Client: What surface does the binder cover? The target is a C-type lysozyme inhibitor domain-containing protein from Phormidesmis priestleyi.

Target sequence: MFCLHLCHENTCSQGKAFVATFTQDKAKVTLLDTRQVLRMRQVRSGSGIQYVNAGYHLFSKGKEARIEINNKPAYENCVTP

Starting binder: SNHSNLSMKKVRRVLKKASKLVKRAKKTGSPAAKKEAIAYVEKNQKTMEAFQDYMMDVEDSLDEGELSMEYMIVKGAYMRFPQELQELMNQ

Computed backbone of the complex, before any changes:
Amino acid sequence: MFCLHLCHENTCSQGKAFVATFTQDKAKVTLLDTRQVLRMRQVRSGSGIQYVNAGYHLFSKGKEARIEINNKPAYENCVTP
Amino acid sequence: SNHSNLSMKKVRRVLKKASKLVKRAKKTGSPAAKKEAIAYVEKNQKTMEAFQDYMMDVEDSLDEGELSMEYMIVKGAYMRFPQELQELMNQ
Repeated sequence: MFCLHLCHENTCSQGKAFVATFTQDKAKVTLLDTRQVLRMRQVRSGSGIQYVNAGYHLFSKGKEARIEINNKPAYENCVTP
Repeated sequence: SNHSNLSMKKVRRVLKKASKLVKRAKKTGSPAAKKEAIAYVEKNQKTMEAFQDYMMDVEDSLDEGELSMEYMIVKGAYMRFPQELQELMNQ
């Protein structure tokens, strides 16, 4: 996937990656291994920023991110360039 | 647009077939079956995005007791499917 300037490509452990696009209170996440696209909404978080849709949780803090699926790690140690 | 053209029956059928394809690929270990499962997910991504928007809208607007049984069944399938797919991809 080619991302010019509004996307945040996240390189994660085990060769996984996702791309995220953020608006004021939403995120659109493309999981590059499965080609799934997730439309997520921001929720309150005590540390960093969290987005959710059903069982998907995206946690973002600074240049670091991770994704949980049904409370289990799925995309870990993700960083944006 | 919004979810006005979304059918819970269609979403349910997509999730059922996607799960069947993923399970078959996991069982056989076939690279072709894996590609078929992923292609089906990609083909139906617009339907899944519409359902994702629908879930956010209805759960913002309706109490749990106002949600239909069909919606709850489809949501359950939706929540289980990502783990099934991740397990295939990690195989």

Consultant: The minibinder lays its second and third helices across several strands and adjoining loops. Helix 2 runs along target R35, V37, R39 and R41, while helix 3 reaches target K16, D33, T34, Y56, I69 and N70. All structures and binding changes here are computed by a prediction model, not measured.

Client: What happens when the binder takes Y40→F, Y71→F and Q83→E?

Consultant: Neither tyrosine has a steady target contact, and Q83 only grazes target I69, N70 and K72. The variant comes out ahead in the prediction and becomes the current lead. E83 hydrogen-bonds to target N70, and binder M89 gains contact with target T34. A carboxylate suits an amide partner, though the phenylalanines may contribute indirectly.

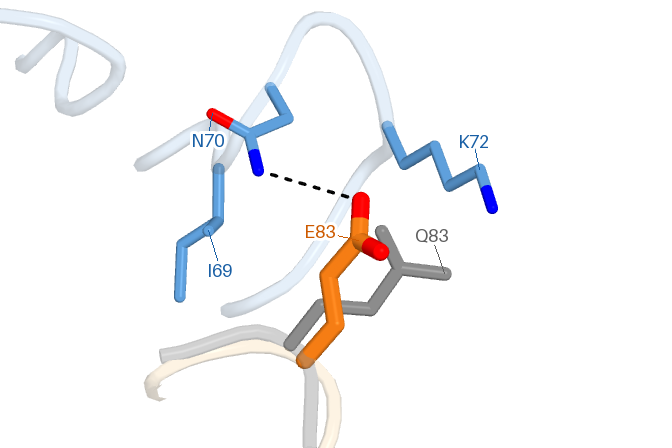
Binder Q83→E near target I69, N70 and K72, with the old side chain gray, the new one orange and target residues blue. Throughout, dashed lines are the polar contacts of just the one model drawn; the text counts only contacts that most of the models share.

Client: With those carried forward, what about K9→A, E64→P and P82→A?

Consultant: Only P82 has steady contacts, against target Y56 and I69. This variant falls far behind in the prediction, with no reliable bound arrangement. Either proline change could alter the backbone, so the cause is unclear.

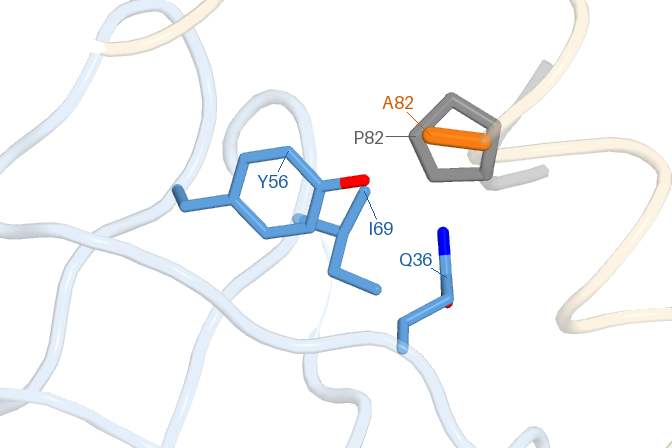
P82→A, overlaid on the lead's pose, near target Q36, Y56 and I69.

Client: And M56→I, E83→I and L85→Q?

Consultant: M56 rests on target R39 and M40, E83 bonds to target N70, and L85 lies against target T34 and Q36. The prediction puts this far behind, without a dependable pose. Isoleucine cannot keep that hydrogen bond, and glutamine makes a greasy contact polar; either could matter.

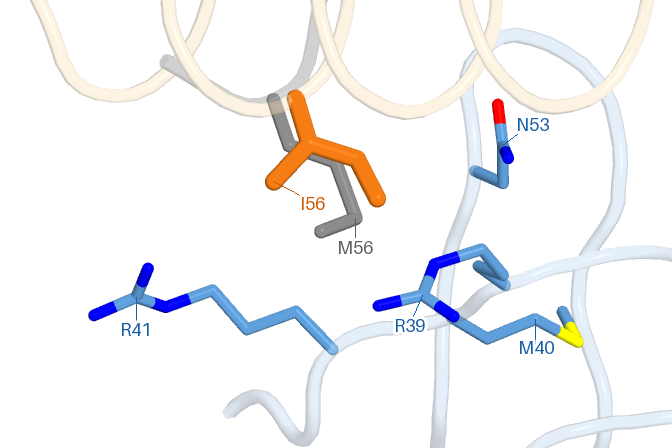
M56→I near target R39, M40, R41 and N53.

Client: How do I38→L, E49→S and M89→K fare?

Consultant: I38 touches target R35, E49 lies over target V37 and pairs with R39, and M89 meets target D33 and T34. Together they come out far behind, and the model cannot place the binder confidently. Serine is short and uncharged, so a lost salt bridge is one plausible cause.

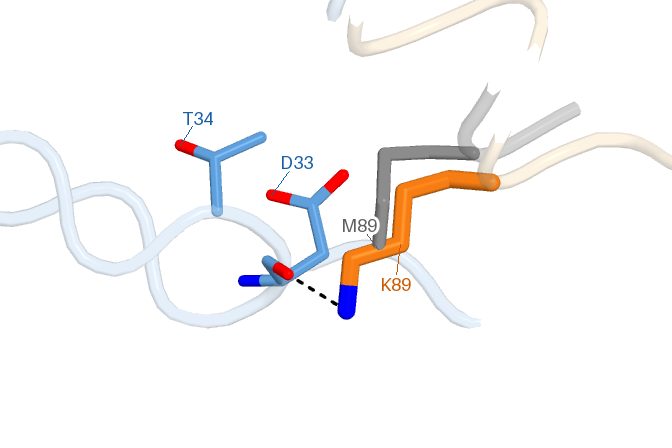
M89→K near target D33 and T34.

Client: Suppose we take E42→D, E49→Y and L85→M.

Consultant: E42 leans on target R35, E49 on target V37 and R39, and L85 on target T34 and Q36. The predicted result is far behind the current lead, with placement uncertain. Tyrosine also removes the charge facing target R39, although the other mutations cloud that explanation.

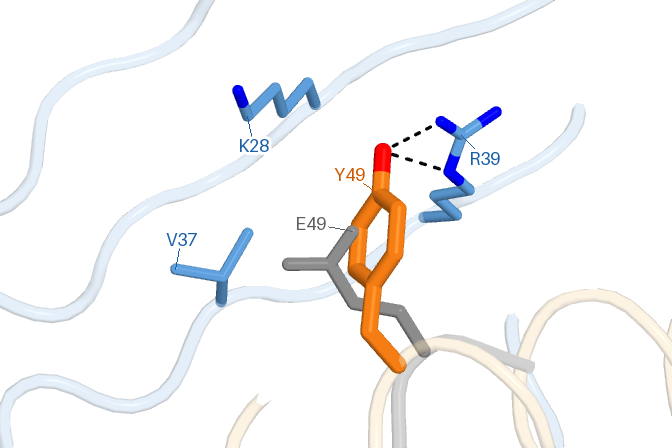
E49→Y near target K28, V37 and R39.

Client: What about E42→K with P82→G?

Consultant: E42 sits against target R35, and P82 against target Y56 and I69. The pair lands far behind in the prediction, with no trustworthy pose. Lysine would bring a positive charge beside an arginine, which may repel it.

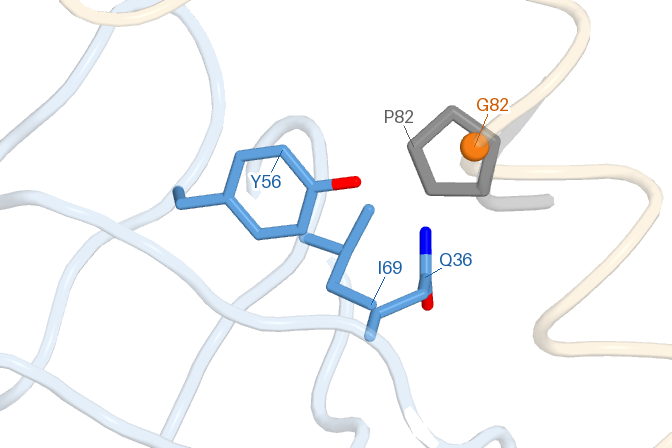
P82→G, overlaid on the lead's pose, near target Q36, Y56 and I69.

Client: And Q52→V with Y78→F?

Consultant: Q52 hydrogen-bonds to the backbone of target V37 and R39 and touches target N53; Y78 covers target A54 and Y56. This comes out far behind, and no convincing complex is predicted. Valine cannot replace the amide's bonds to the strand, though losing the tyrosine hydroxyl may also count.

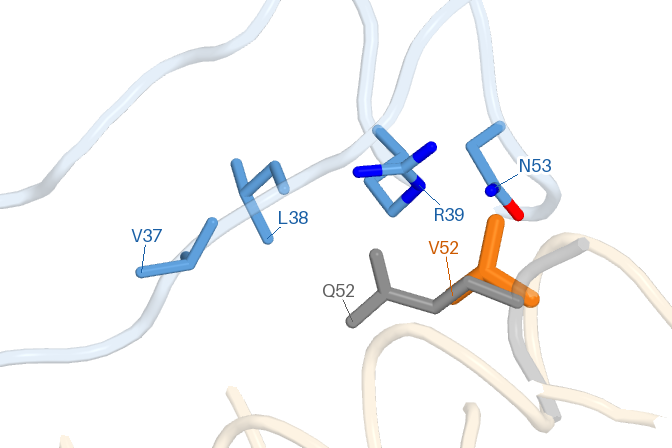
Q52→V, overlaid on the lead's pose, near target V37, L38, R39 and N53.

Client: What do E42→T and E83→R do?

Consultant: These glutamates meet target R35 and N70, respectively. Replacing both leaves the variant far behind in the prediction, its position unresolved. Two negative charges vanish and a positive one appears, probably a poor match for a surface rich in arginine and lysine.

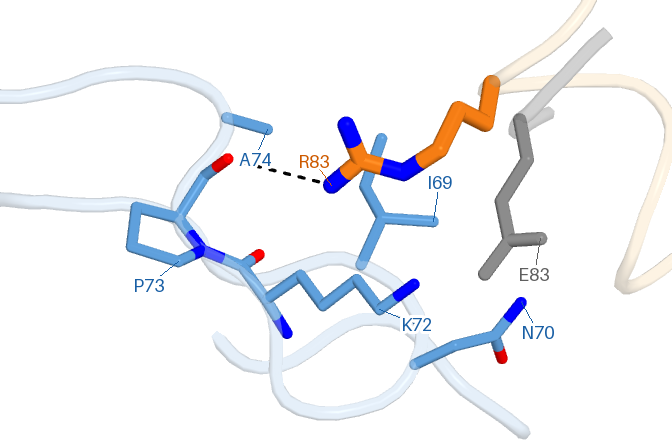
E83→R near target I69, N70, K72, P73 and A74.

Client: How about Q52→N, D60→V and M79→Q?

Consultant: Q52 holds the target strand's backbone, D60 pairs with target R41, and the backbone of M79 bonds to target N70. The prediction has it far behind, with no secure pose. Asparagine may be too short to reach the strand, and valine cannot form a salt bridge.

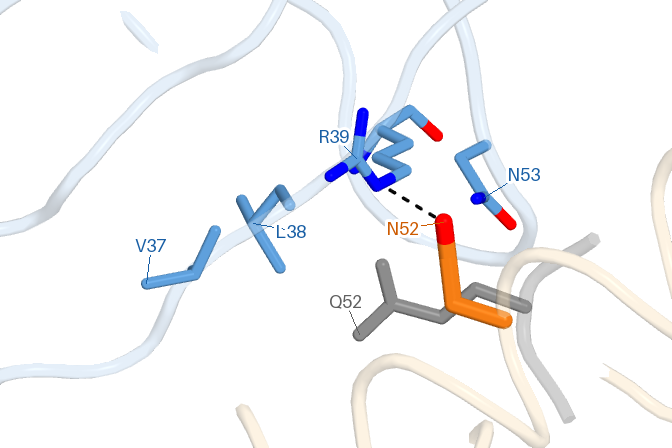
Q52→N near target V37, L38, R39 and N53.

Client: And R24→K with P31→A?

Consultant: Neither residue has a steady target contact. The variant comes out about level in the prediction, so the current lead stays. The replacements make no steady contacts either, which probably explains it.

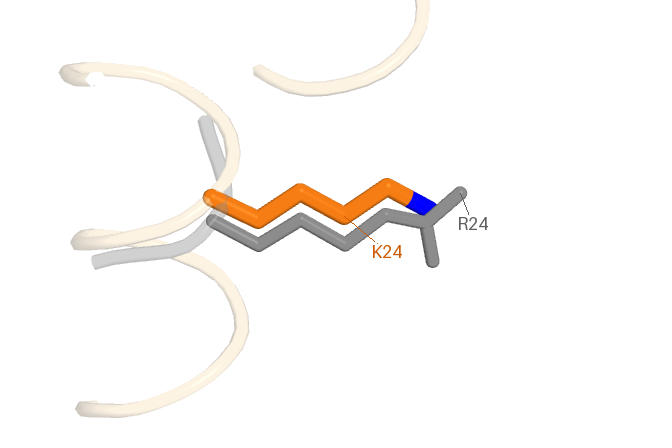
R24→K, with no target residue close enough to draw.

Client: What about P82→G, L85→F and N90→D?

Consultant: P82 contacts target Y56 and I69, L85 contacts target T34 and Q36, and N90 just brushes target K16. This combination comes out far ahead in the prediction and becomes the current lead.

D90 forms a salt bridge with target K16, despite lying near the like-charged target D33, while binder Q86 loses its bond to that lysine. F85 keeps leucine's partners, and G82 hardly touches the target. Binder M56 gains packing against target R41, and binder M79 against target G55 and N70. The charge pair and broader ring may help, perhaps with glycine making room, but none is isolated. Glycine's acceptance here shifts suspicion for the earlier loss toward E42→K.

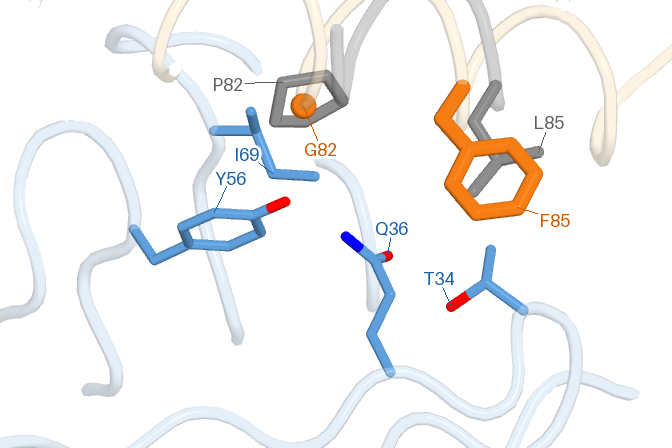
L85→F and P82→G near target T34, Q36, Y56 and I69.

Client: Building on that, what of E49→S and E59→W?

Consultant: E49 forms a salt bridge with target R39, and E59 with target R41. The variant drops far behind in the prediction and has no credible pose. Both arginines lose an acidic partner, a likely cost.

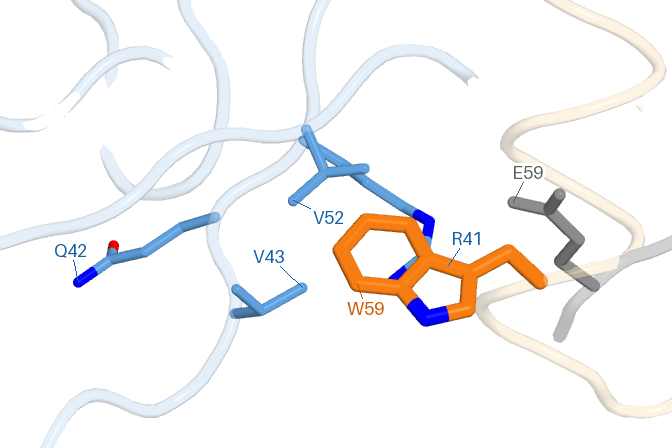
E59→W, overlaid on the lead's pose, near target R41, Q42, V43 and V52.

Client: And D53→N with R80→G?

Consultant: Binder D53 pairs with target R39, while R80 only skims target N70. Here the prediction is far behind, with the binder's placement in doubt. Asparagine keeps the size but loses the charge, and glycine could loosen helix 3.

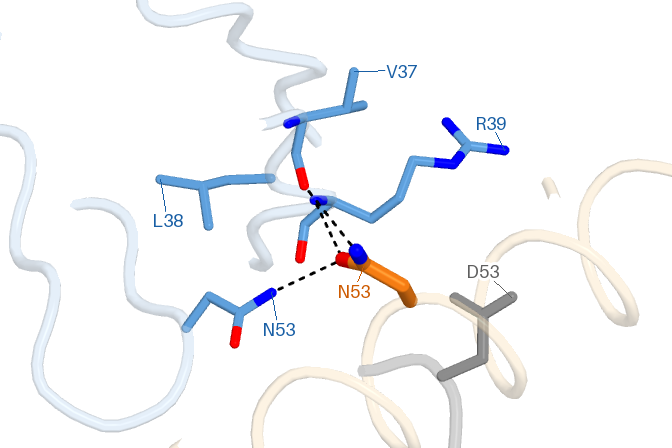
Binder D53→N near target V37, L38, R39 and N53.

Client: How do E42→D, M79→Y and F85→Y compare?

Consultant: E42 now has a salt bridge to target R35, M79 lies against target A54, G55 and N70, and F85 against target T34 and Q36. They come out far behind in the prediction. D42 keeps the bridge and Y85 its partners; Y79 keeps the backbone bond to target N70 but stops packing there. Binder I38 loses target R35, and binder M89 loses target D33. The fit may be looser, though these small shifts don't fully explain the drop.

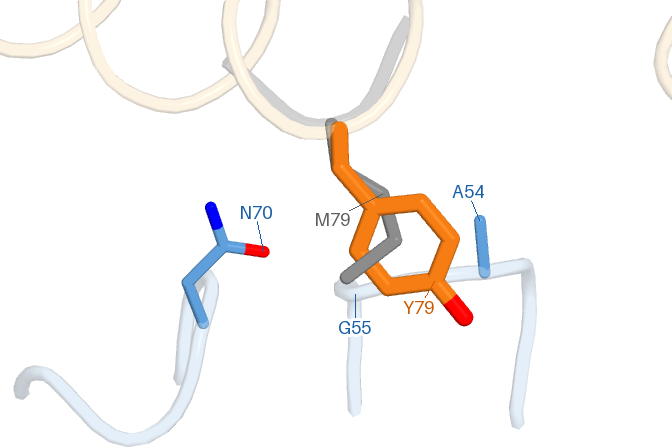
M79→Y near target A54, G55 and N70.

Client: What about Q86→K, M89→L and D90→S?

Consultant: Q86 hydrogen-bonds to target D33 and Y75, M89 touches target D33 and T34, and D90 pairs with target K16. The prediction places this far behind, with no well-defined complex. Removing the acid while adding a lysine may make the area around target K16 too positive.

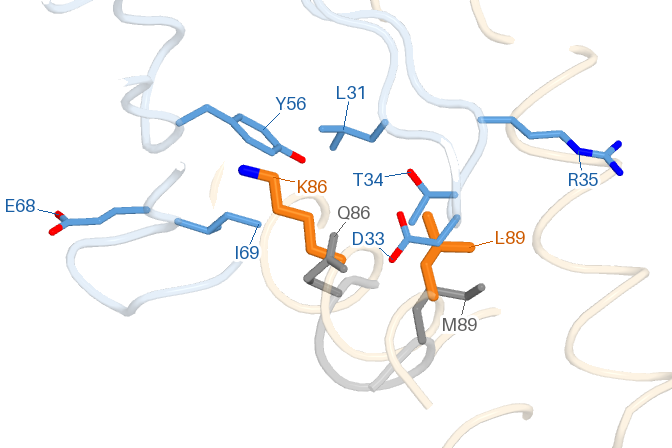
Q86→K and M89→L, overlaid on the lead's pose, near target L31, D33, T34, R35, Y56, E68 and I69.

Client: And K75→M, M79→N and Q86→E?

Consultant: Binder K75 touches target A54, M79 spans target A54, G55 and N70, and Q86 bonds to target D33 and Y75. This set comes out far behind, lacking a reliable predicted pose. Glutamate may repel target D33, and asparagine offers less packing surface than methionine.

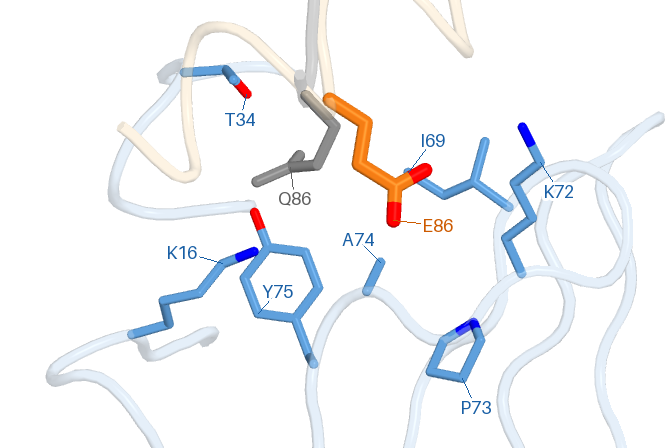
Q86→E, overlaid on the lead's pose, near target K16, T34, I69, K72, P73, A74 and Y75.

Client: What do A37→V and M72→K do?

Consultant: Neither binder residue steadily touches the target. The variant comes out ahead in the prediction and becomes the current lead. The new side chains also lack steady target contacts, so the interface doesn't explain the gain.

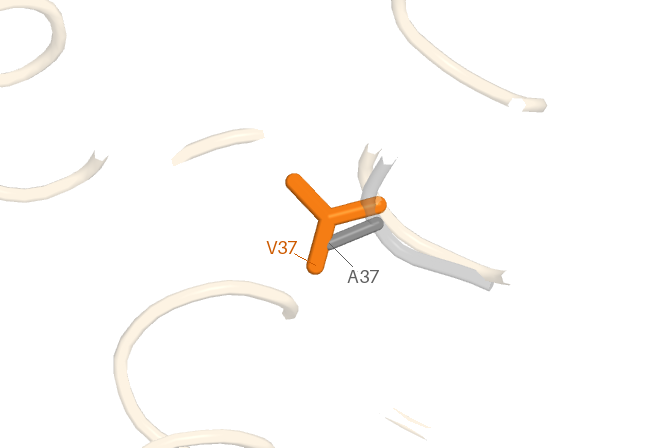
Binder A37→V, with no target residue close enough to draw.

Client: Which design is best overall?

Consultant: That last one, far ahead of the start and with a confidently predicted interface. It carries A37→V, Y40→F, Y71→F, M72→K, P82→G, Q83→E, L85→F and N90→D.

Final binder: SNHSNLSMKKVRRVLKKASKLVKRAKKTGSPAAKKEVIAFVEKNQKTMEAFQDYMMDVEDSLDEGELSMEFKIVKGAYMRFGEEFQELMDQ

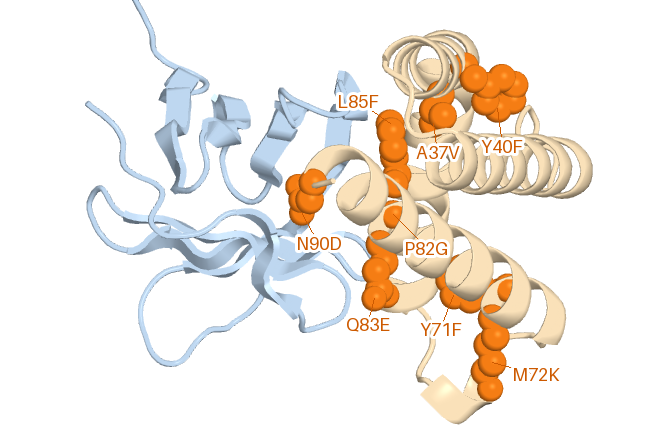
The final complex, with the target pale blue, the binder pale orange and side chains that differ from the start as orange spheres.

Client: So what does this target want from a binder?

Consultant: The predictions favor acids facing its basic residues: binder E42 at target R35, D53 at target R39, D60 at target R41 and D90 at target K16, with E49 lying over target V37 and R39. They favor long polar side chains for hydrogen bonds: binder Q52 to the strand backbone, E83 to target N70, and Q86 to target D33 and Y75. For packing, they favor binder methionines at 56, 79 and 89, Y78 over target A54 and Y56, and F85 against target T34 and Q36, with glycine nearby at 82.

Because mutations come in groups, each preference is an inference. The predictions argue against neutralizing or reversing those acids, shortening binder Q52, charging binder Q86, or making the packing positions more polar.